The starting design was a nanobody against a STAS domain-containing protein from Chryseobacterium.

Target: MIVLNDVELIMPLRSVGLLKDGLFGISQLYFSENYFEATEVIAIKELEKNGDLTIFDLSNDFFSFYNKNHALNPNIAVTDISSVYYAQKYKLTLVSRCKHVGKFASQCDVNICEPIEALKAINANKEQINILEYIMTSIMTN

Starting nanobody: QVQLVETGGGLVQPGGSLRLSCTASGFDVSRKNMTWYRQAPGKQRELVAVITARRGKRNYTDSVRGRFTISRDNTKNMVYLQMNSLKPEDTAVYYCNVASRTSWGQGTQVTVSS

Residues are numbered sequentially along each chain, without antibody conventions. Every structure here was modelled, and every verdict on binding is a prediction from those models, not a measurement.

The nanobody laid its framework residues Tyr37 and Leu47, with Val50 and Asn59 of CDR2, across a hydrophobic target patch of Leu58, Phe63, Tyr66 and Val78. CDR1 engaged the target's Leu29 and Glu33, while CDR3 reached its Asn75, Ala77 and Val78. Each mutant was built on the best design so far, the template, and compared with it.

## Mutant 1: positions 33 and 50

With asparagine 33 to phenylalanine and valine 50 to threonine, the nanobody likely ranked far below the template. No reliable pose emerged. Asn33 had hydrogen-bonded to the target's Leu29 backbone and Glu33, which a phenyl ring cannot do, and threonine put a hydroxyl where Val50 had met the target's Leu58 and Phe63. Either could have been responsible.

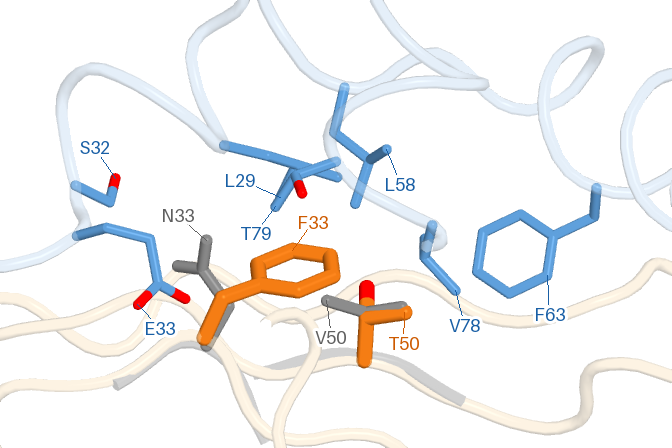
Asparagine 33 to phenylalanine and valine 50 to threonine, overlaid on the earlier pose near target Leu29, Glu33 and Phe63, with old side chains gray, new ones orange and target residues blue. In every panel, a dashed line is a polar contact in that particular model; the text counts only contacts that most of the models share.

## Mutant 2: positions 50 and 59

When valine 50 to leucine and asparagine 59 to serine were introduced, predicted binding weakened. Leu50 lay against the target's Leu29 instead of Leu58 and Phe63. The shorter Ser59 kept its packing but lost the hydrogen bond to the target's Asn60.

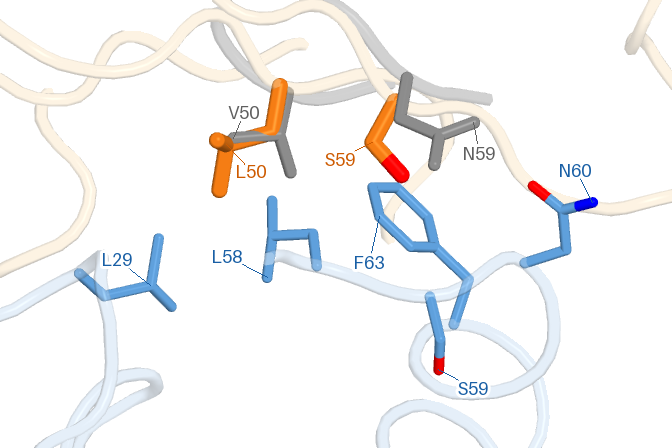
Valine 50 to leucine and asparagine 59 to serine, beside target Leu29, Leu58, Asn60 and Phe63.

## Mutant 3: positions 54 and 101

Given arginine 54 to leucine and arginine 101 to glycine, affinity probably fell. Leu54 traded a hydrogen bond to the target's Asn34 for packing against Gln28, Phe31, Lys45 and Ile55. Gly101 gave up only a glancing contact with the target's Ala77, but the framework also lost contacts with target Val78 and His70.

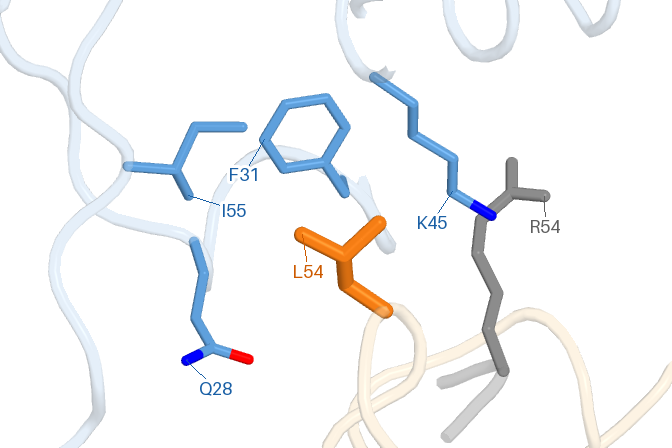
Arginine 54 to leucine near target Gln28, Phe31, Lys45 and Ile55, with the old binder overlaid on the new pose.

## Mutant 4: positions 33 and 54

With asparagine 33 to serine and arginine 54 to leucine, the nanobody likely ranked above the template, and it became the new one. Ser33 released the target's Glu33 but kept the bond to Leu29's backbone. Leu54 found the same largely hydrophobic site as in mutant 3, so the accompanying replacement apparently made the difference.

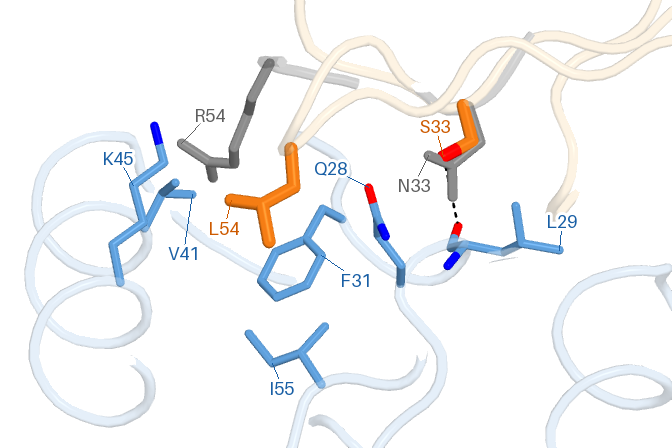
Asparagine 33 to serine and arginine 54 to leucine near target Leu29, Phe31 and Ile55, with the old binder overlaid on the new pose.

## Mutant 5: positions 32 and 99

When lysine 32 to asparagine and alanine 99 to threonine were introduced, predicted binding improved, and both were kept. Lys32 had hydrogen-bonded to the target's Asn34, whereas Asn32 bonded to Glu33's backbone and side chain. Thr99 exchanged a backbone bond with the target's Val78 for one to Leu29's backbone, and packed against both. The nanobody's Ser33 now bonded to the backbone of target Phe31.

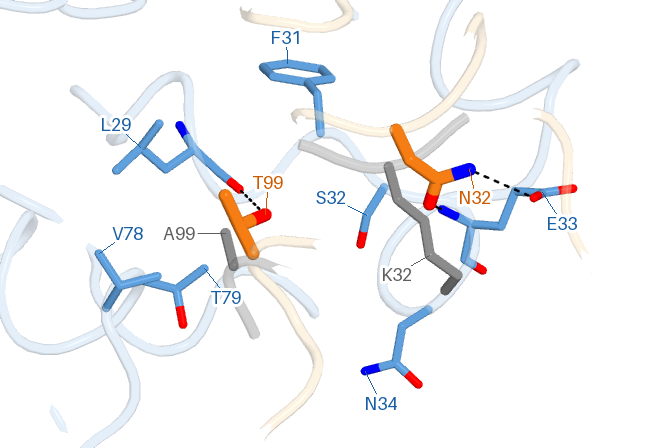
Lysine 32 to asparagine and alanine 99 to threonine, beside target Leu29, Glu33, Asn34 and Val78.

## Mutant 6: positions 33 and 53

Given serine 33 to methionine and alanine 53 to glutamate, affinity probably dropped sharply. The model could not place this mutant with confidence. Both small residues had sat against the target's Phe31, so added bulk, or a charge beside that ring, may have been hard to accommodate.

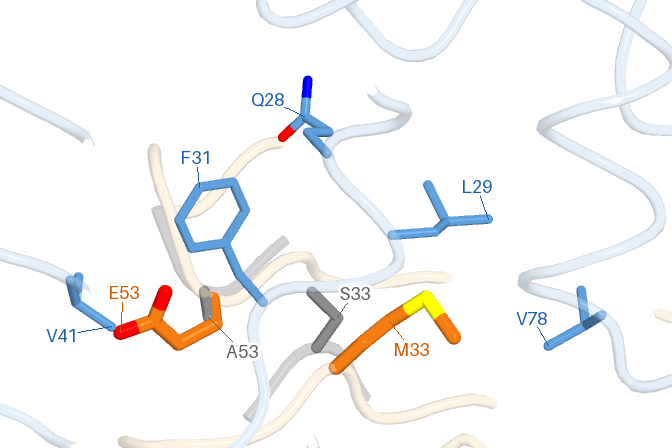
Serine 33 to methionine and alanine 53 to glutamate, near target Gln28, Leu29 and Phe31.

## Mutant 7: positions 52 and 55

With threonine 52 to arginine and arginine 55 to histidine, the nanobody likely ranked far below the template, again without a dependable pose. Thr52 had hydrogen-bonded to the target's Gln28, and Arg55 had by now formed salt bridges with its Glu48 and Asp57. Histidine, shorter and mostly neutral, would struggle to replace those bridges, and Arg52 may have crowded its site.

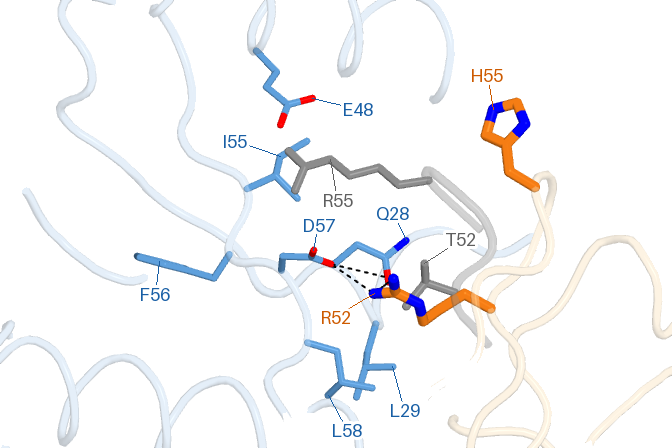
Threonine 52 to arginine and arginine 55 to histidine, near target Gln28, Glu48 and Asp57.

## Mutant 8: positions 57 and 100

When lysine 57 to histidine and serine 100 to threonine were introduced, predicted binding improved, giving a new template. His57 only grazed the target, and Thr100 packed against target Asn34 and Tyr35 as serine had. The nanobody's Arg31 gained a hydrogen bond to the backbone of target Phe36, but the contacts did not clearly explain the improvement.

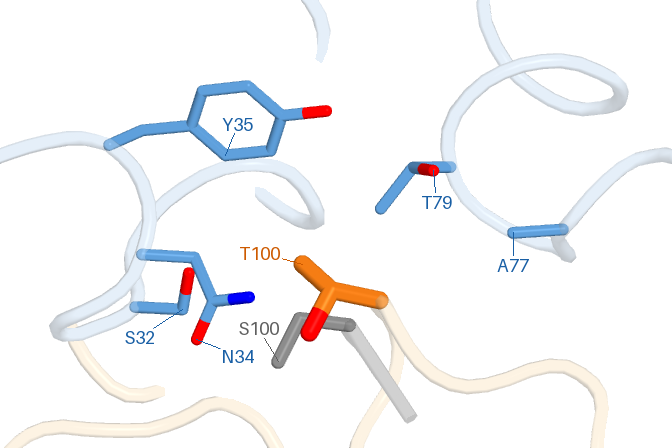
Serine 100 to threonine, beside target Ser32, Asn34 and Tyr35.

## Mutant 9: positions 32 and 100

Given asparagine 32 to glycine and threonine 100 back to serine, affinity probably decreased. Glycine lost Asn32's hydrogen bonds to the target's Glu33, and the nanobody's Arg31 released target Phe36. Ser100 added hydrogen bonds to the target's Ser32 and Asn34, apparently too little to compensate.

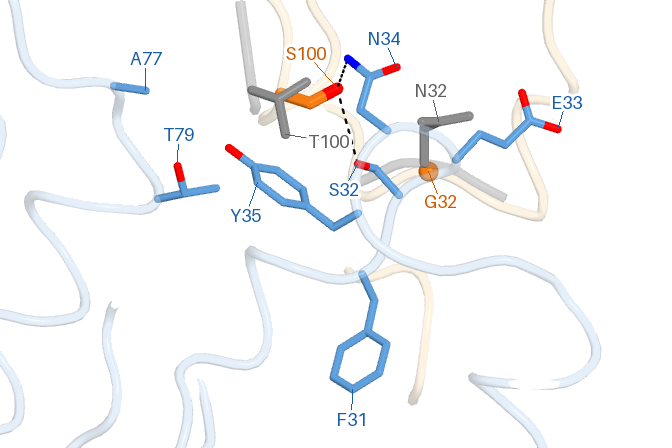
Asparagine 32 to glycine and threonine 100 to serine, near target Ser32, Glu33 and Asn34.

## Mutant 10: positions 28 and 102

With aspartate 28 to asparagine and threonine 102 to serine, the nanobody likely ranked alongside the template, which was retained. Position 28 bonded to the target's Glu33 through its backbone, which either residue could supply. Ser102 lost threonine's packing against the target's Ala77, at no evident net cost.

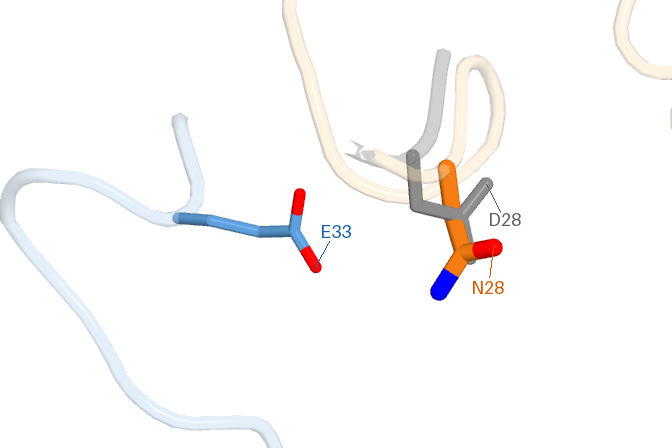
Aspartate 28 to asparagine, beside target Glu33.

## Mutant 11: positions 31 and 55

When arginine 31 to glutamine and arginine 55 to methionine were introduced, predicted binding weakened. Gln31 still touched the target's Glu33, but without the salt bridge or the bond to Phe36. Met55 turned to the target's Gln28, leaving Glu48 and Asp57. Losing two positive charges beside acidic residues plausibly accounted for the decline.

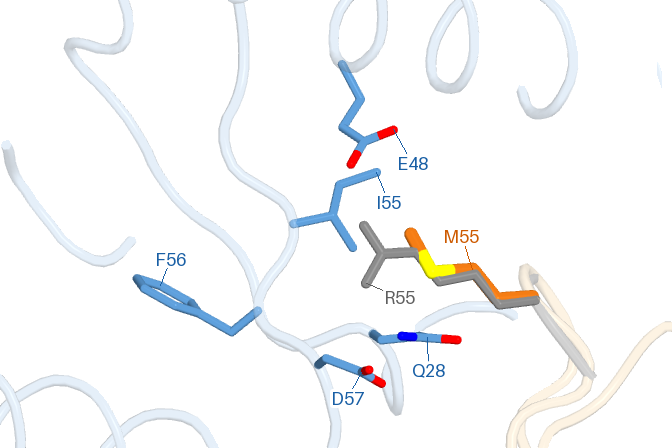
Arginine 55 to methionine, near target Gln28, Glu48 and Asp57.

## Mutant 12: positions 27 and 31

Given phenylalanine 27 to aspartate and arginine 31 to glutamate, affinity probably fell steeply. Phe27 had only brushed the target's Glu33, but Asp27 brought a like charge close to it. Glu31 could not keep arginine's salt bridge there, and the nanobody's Asp28 and Asn32 each lost a hydrogen bond to that glutamate, suggesting repulsion.

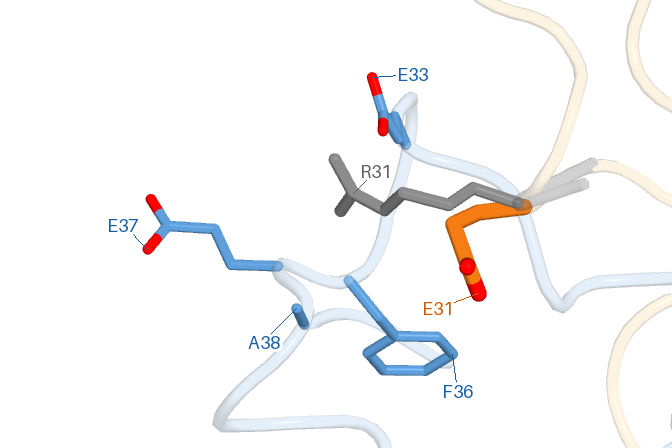
Arginine 31 to glutamate, near target Glu33, Phe36 and Ala38.

## Mutant 13: positions 54 and 55

With leucine 54 back to arginine and arginine 55 to lysine, the nanobody likely ranked far below the template. Arg54 kept contact with the target's Phe31 and Ile55 and took over the bridges to Glu48 and Asp57, while Lys55 hardly reached Asp57. The nanobody's Ser33 lost its bonds to target Phe31. Preserving the salt bridges was apparently not enough.

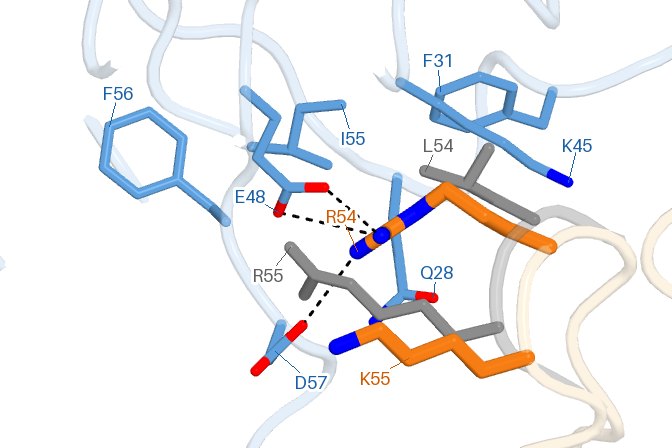
Leucine 54 to arginine and arginine 55 to lysine, near target Phe31, Glu48, Ile55 and Asp57.

## Mutant 14: positions 52 and 100

When threonine 52 to valine and threonine 100 to valine were introduced, predicted binding weakened. Both swapped a hydroxyl for a methyl and kept their packing partners. Val52, however, lost the hydrogen bond to the target's Gln28, and the nanobody's Arg55 lost its bond to the backbone of target Ile55, which may explain the cost.

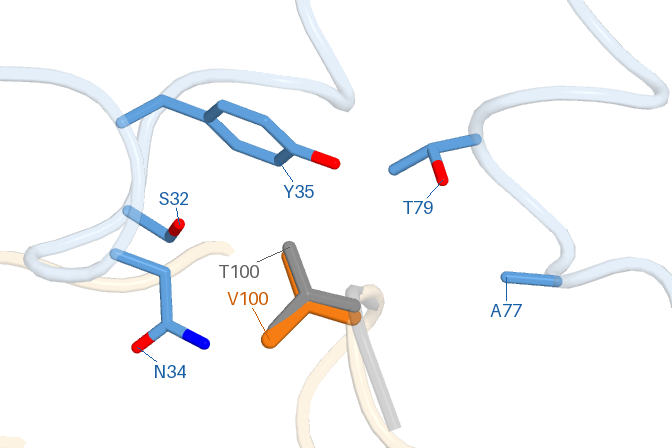
Threonine 100 to valine, beside target Asn34 and Tyr35.

## Mutant 15: positions 50 and 102

Given valine 50 to tryptophan and threonine 102 to valine, affinity probably dropped sharply. Trp50 added the target's Phe62 to its partners, and Val102 added Ile76. Yet the nanobody's Asn59 came away from target Leu58, and its Glu46 from target Asn67, as though the large ring had wedged the surfaces apart.

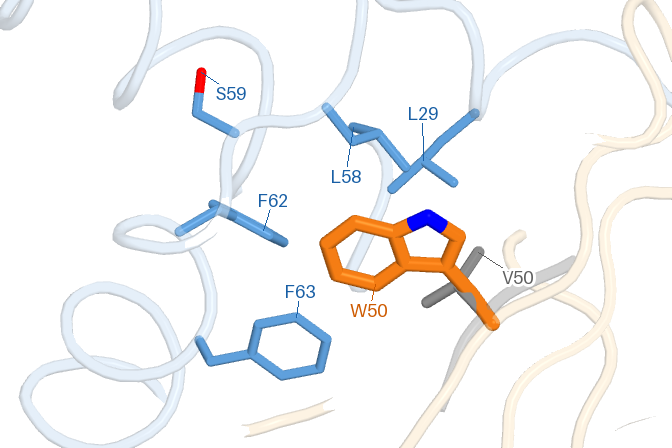
Valine 50 to tryptophan, against target Leu58, Phe62 and Phe63.

## Mutant 16: positions 33 and 100

With serine 33 to isoleucine and threonine 100 to glycine, the nanobody likely ranked far below the template, and no trustworthy pose was found. Isoleucine had no hydroxyl for the backbone of target Phe31, and glycine had no side chain for target Asn34 and Tyr35. All three mutants with a large hydrophobic residue at 33 had lost their pose, though each carried a second replacement.

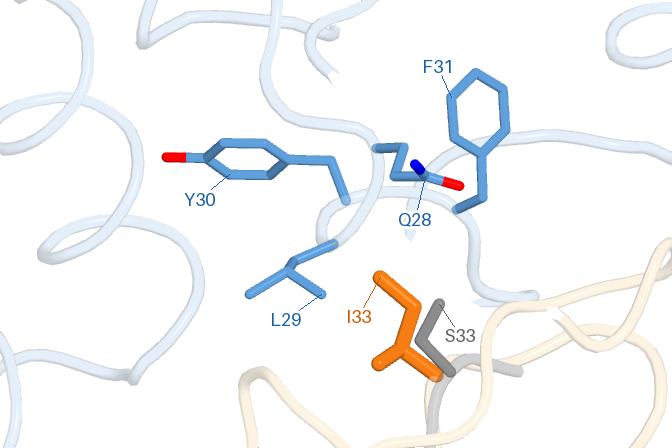
Serine 33 to isoleucine, overlaid on the earlier pose near target Leu29, Tyr30 and Phe31.

## What the predictions favored

The best design was mutant 8, predicted to bind far better than the start, with a confidently modelled interface. It carried Asn32, Ser33, Leu54, His57, Thr99 and Thr100.

Final nanobody: QVQLVETGGGLVQPGGSLRLSCTASGFDVSRNSMTWYRQAPGKQRELVAVITALRGHRNYTDSVRGRFTISRDNTKNMVYLQMNSLKPEDTAVYYCNVTTRTSWGQGTQVTVSS

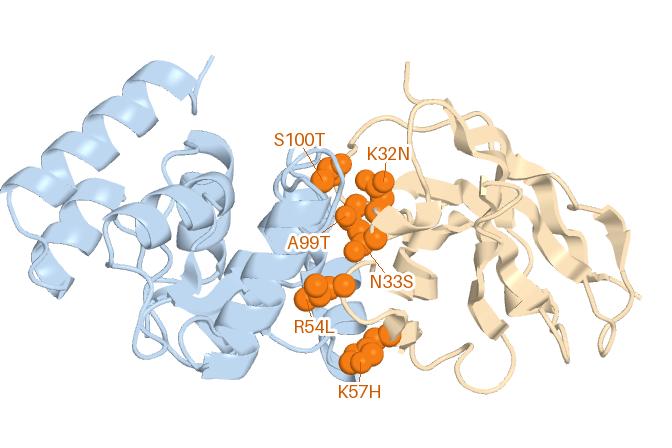
The final complex, with the target pale blue, the nanobody pale orange and side chains that differ from the start as orange spheres.

Replacements always came in pairs, so individual preferences remain inferences. In CDR1, the predictions favored a positive Arg31 and a hydrogen-bonding Asn32 facing the target's Glu33, with a small, polar Ser33 against the backbone of target Phe31. In CDR2, they favored Thr52's hydroxyl for the target's Gln28, hydrophobic Leu54 for its Phe31 and Ile55, and Arg55 for its Glu48 and Asp57.

The target's patch around Leu58, Phe63 and Tyr66 was best served by the nanobody's compact Val50, with Asn59 and the unchanged Tyr37 and Leu47. In CDR3, threonines at 99 and 100 suited the target's Leu29, Val78, Asn34 and Tyr35. The predictions argued against bulk at nanobody positions 33 and 50, new acidic residues near the target's Glu33, and giving up either arginine at 31 or 55.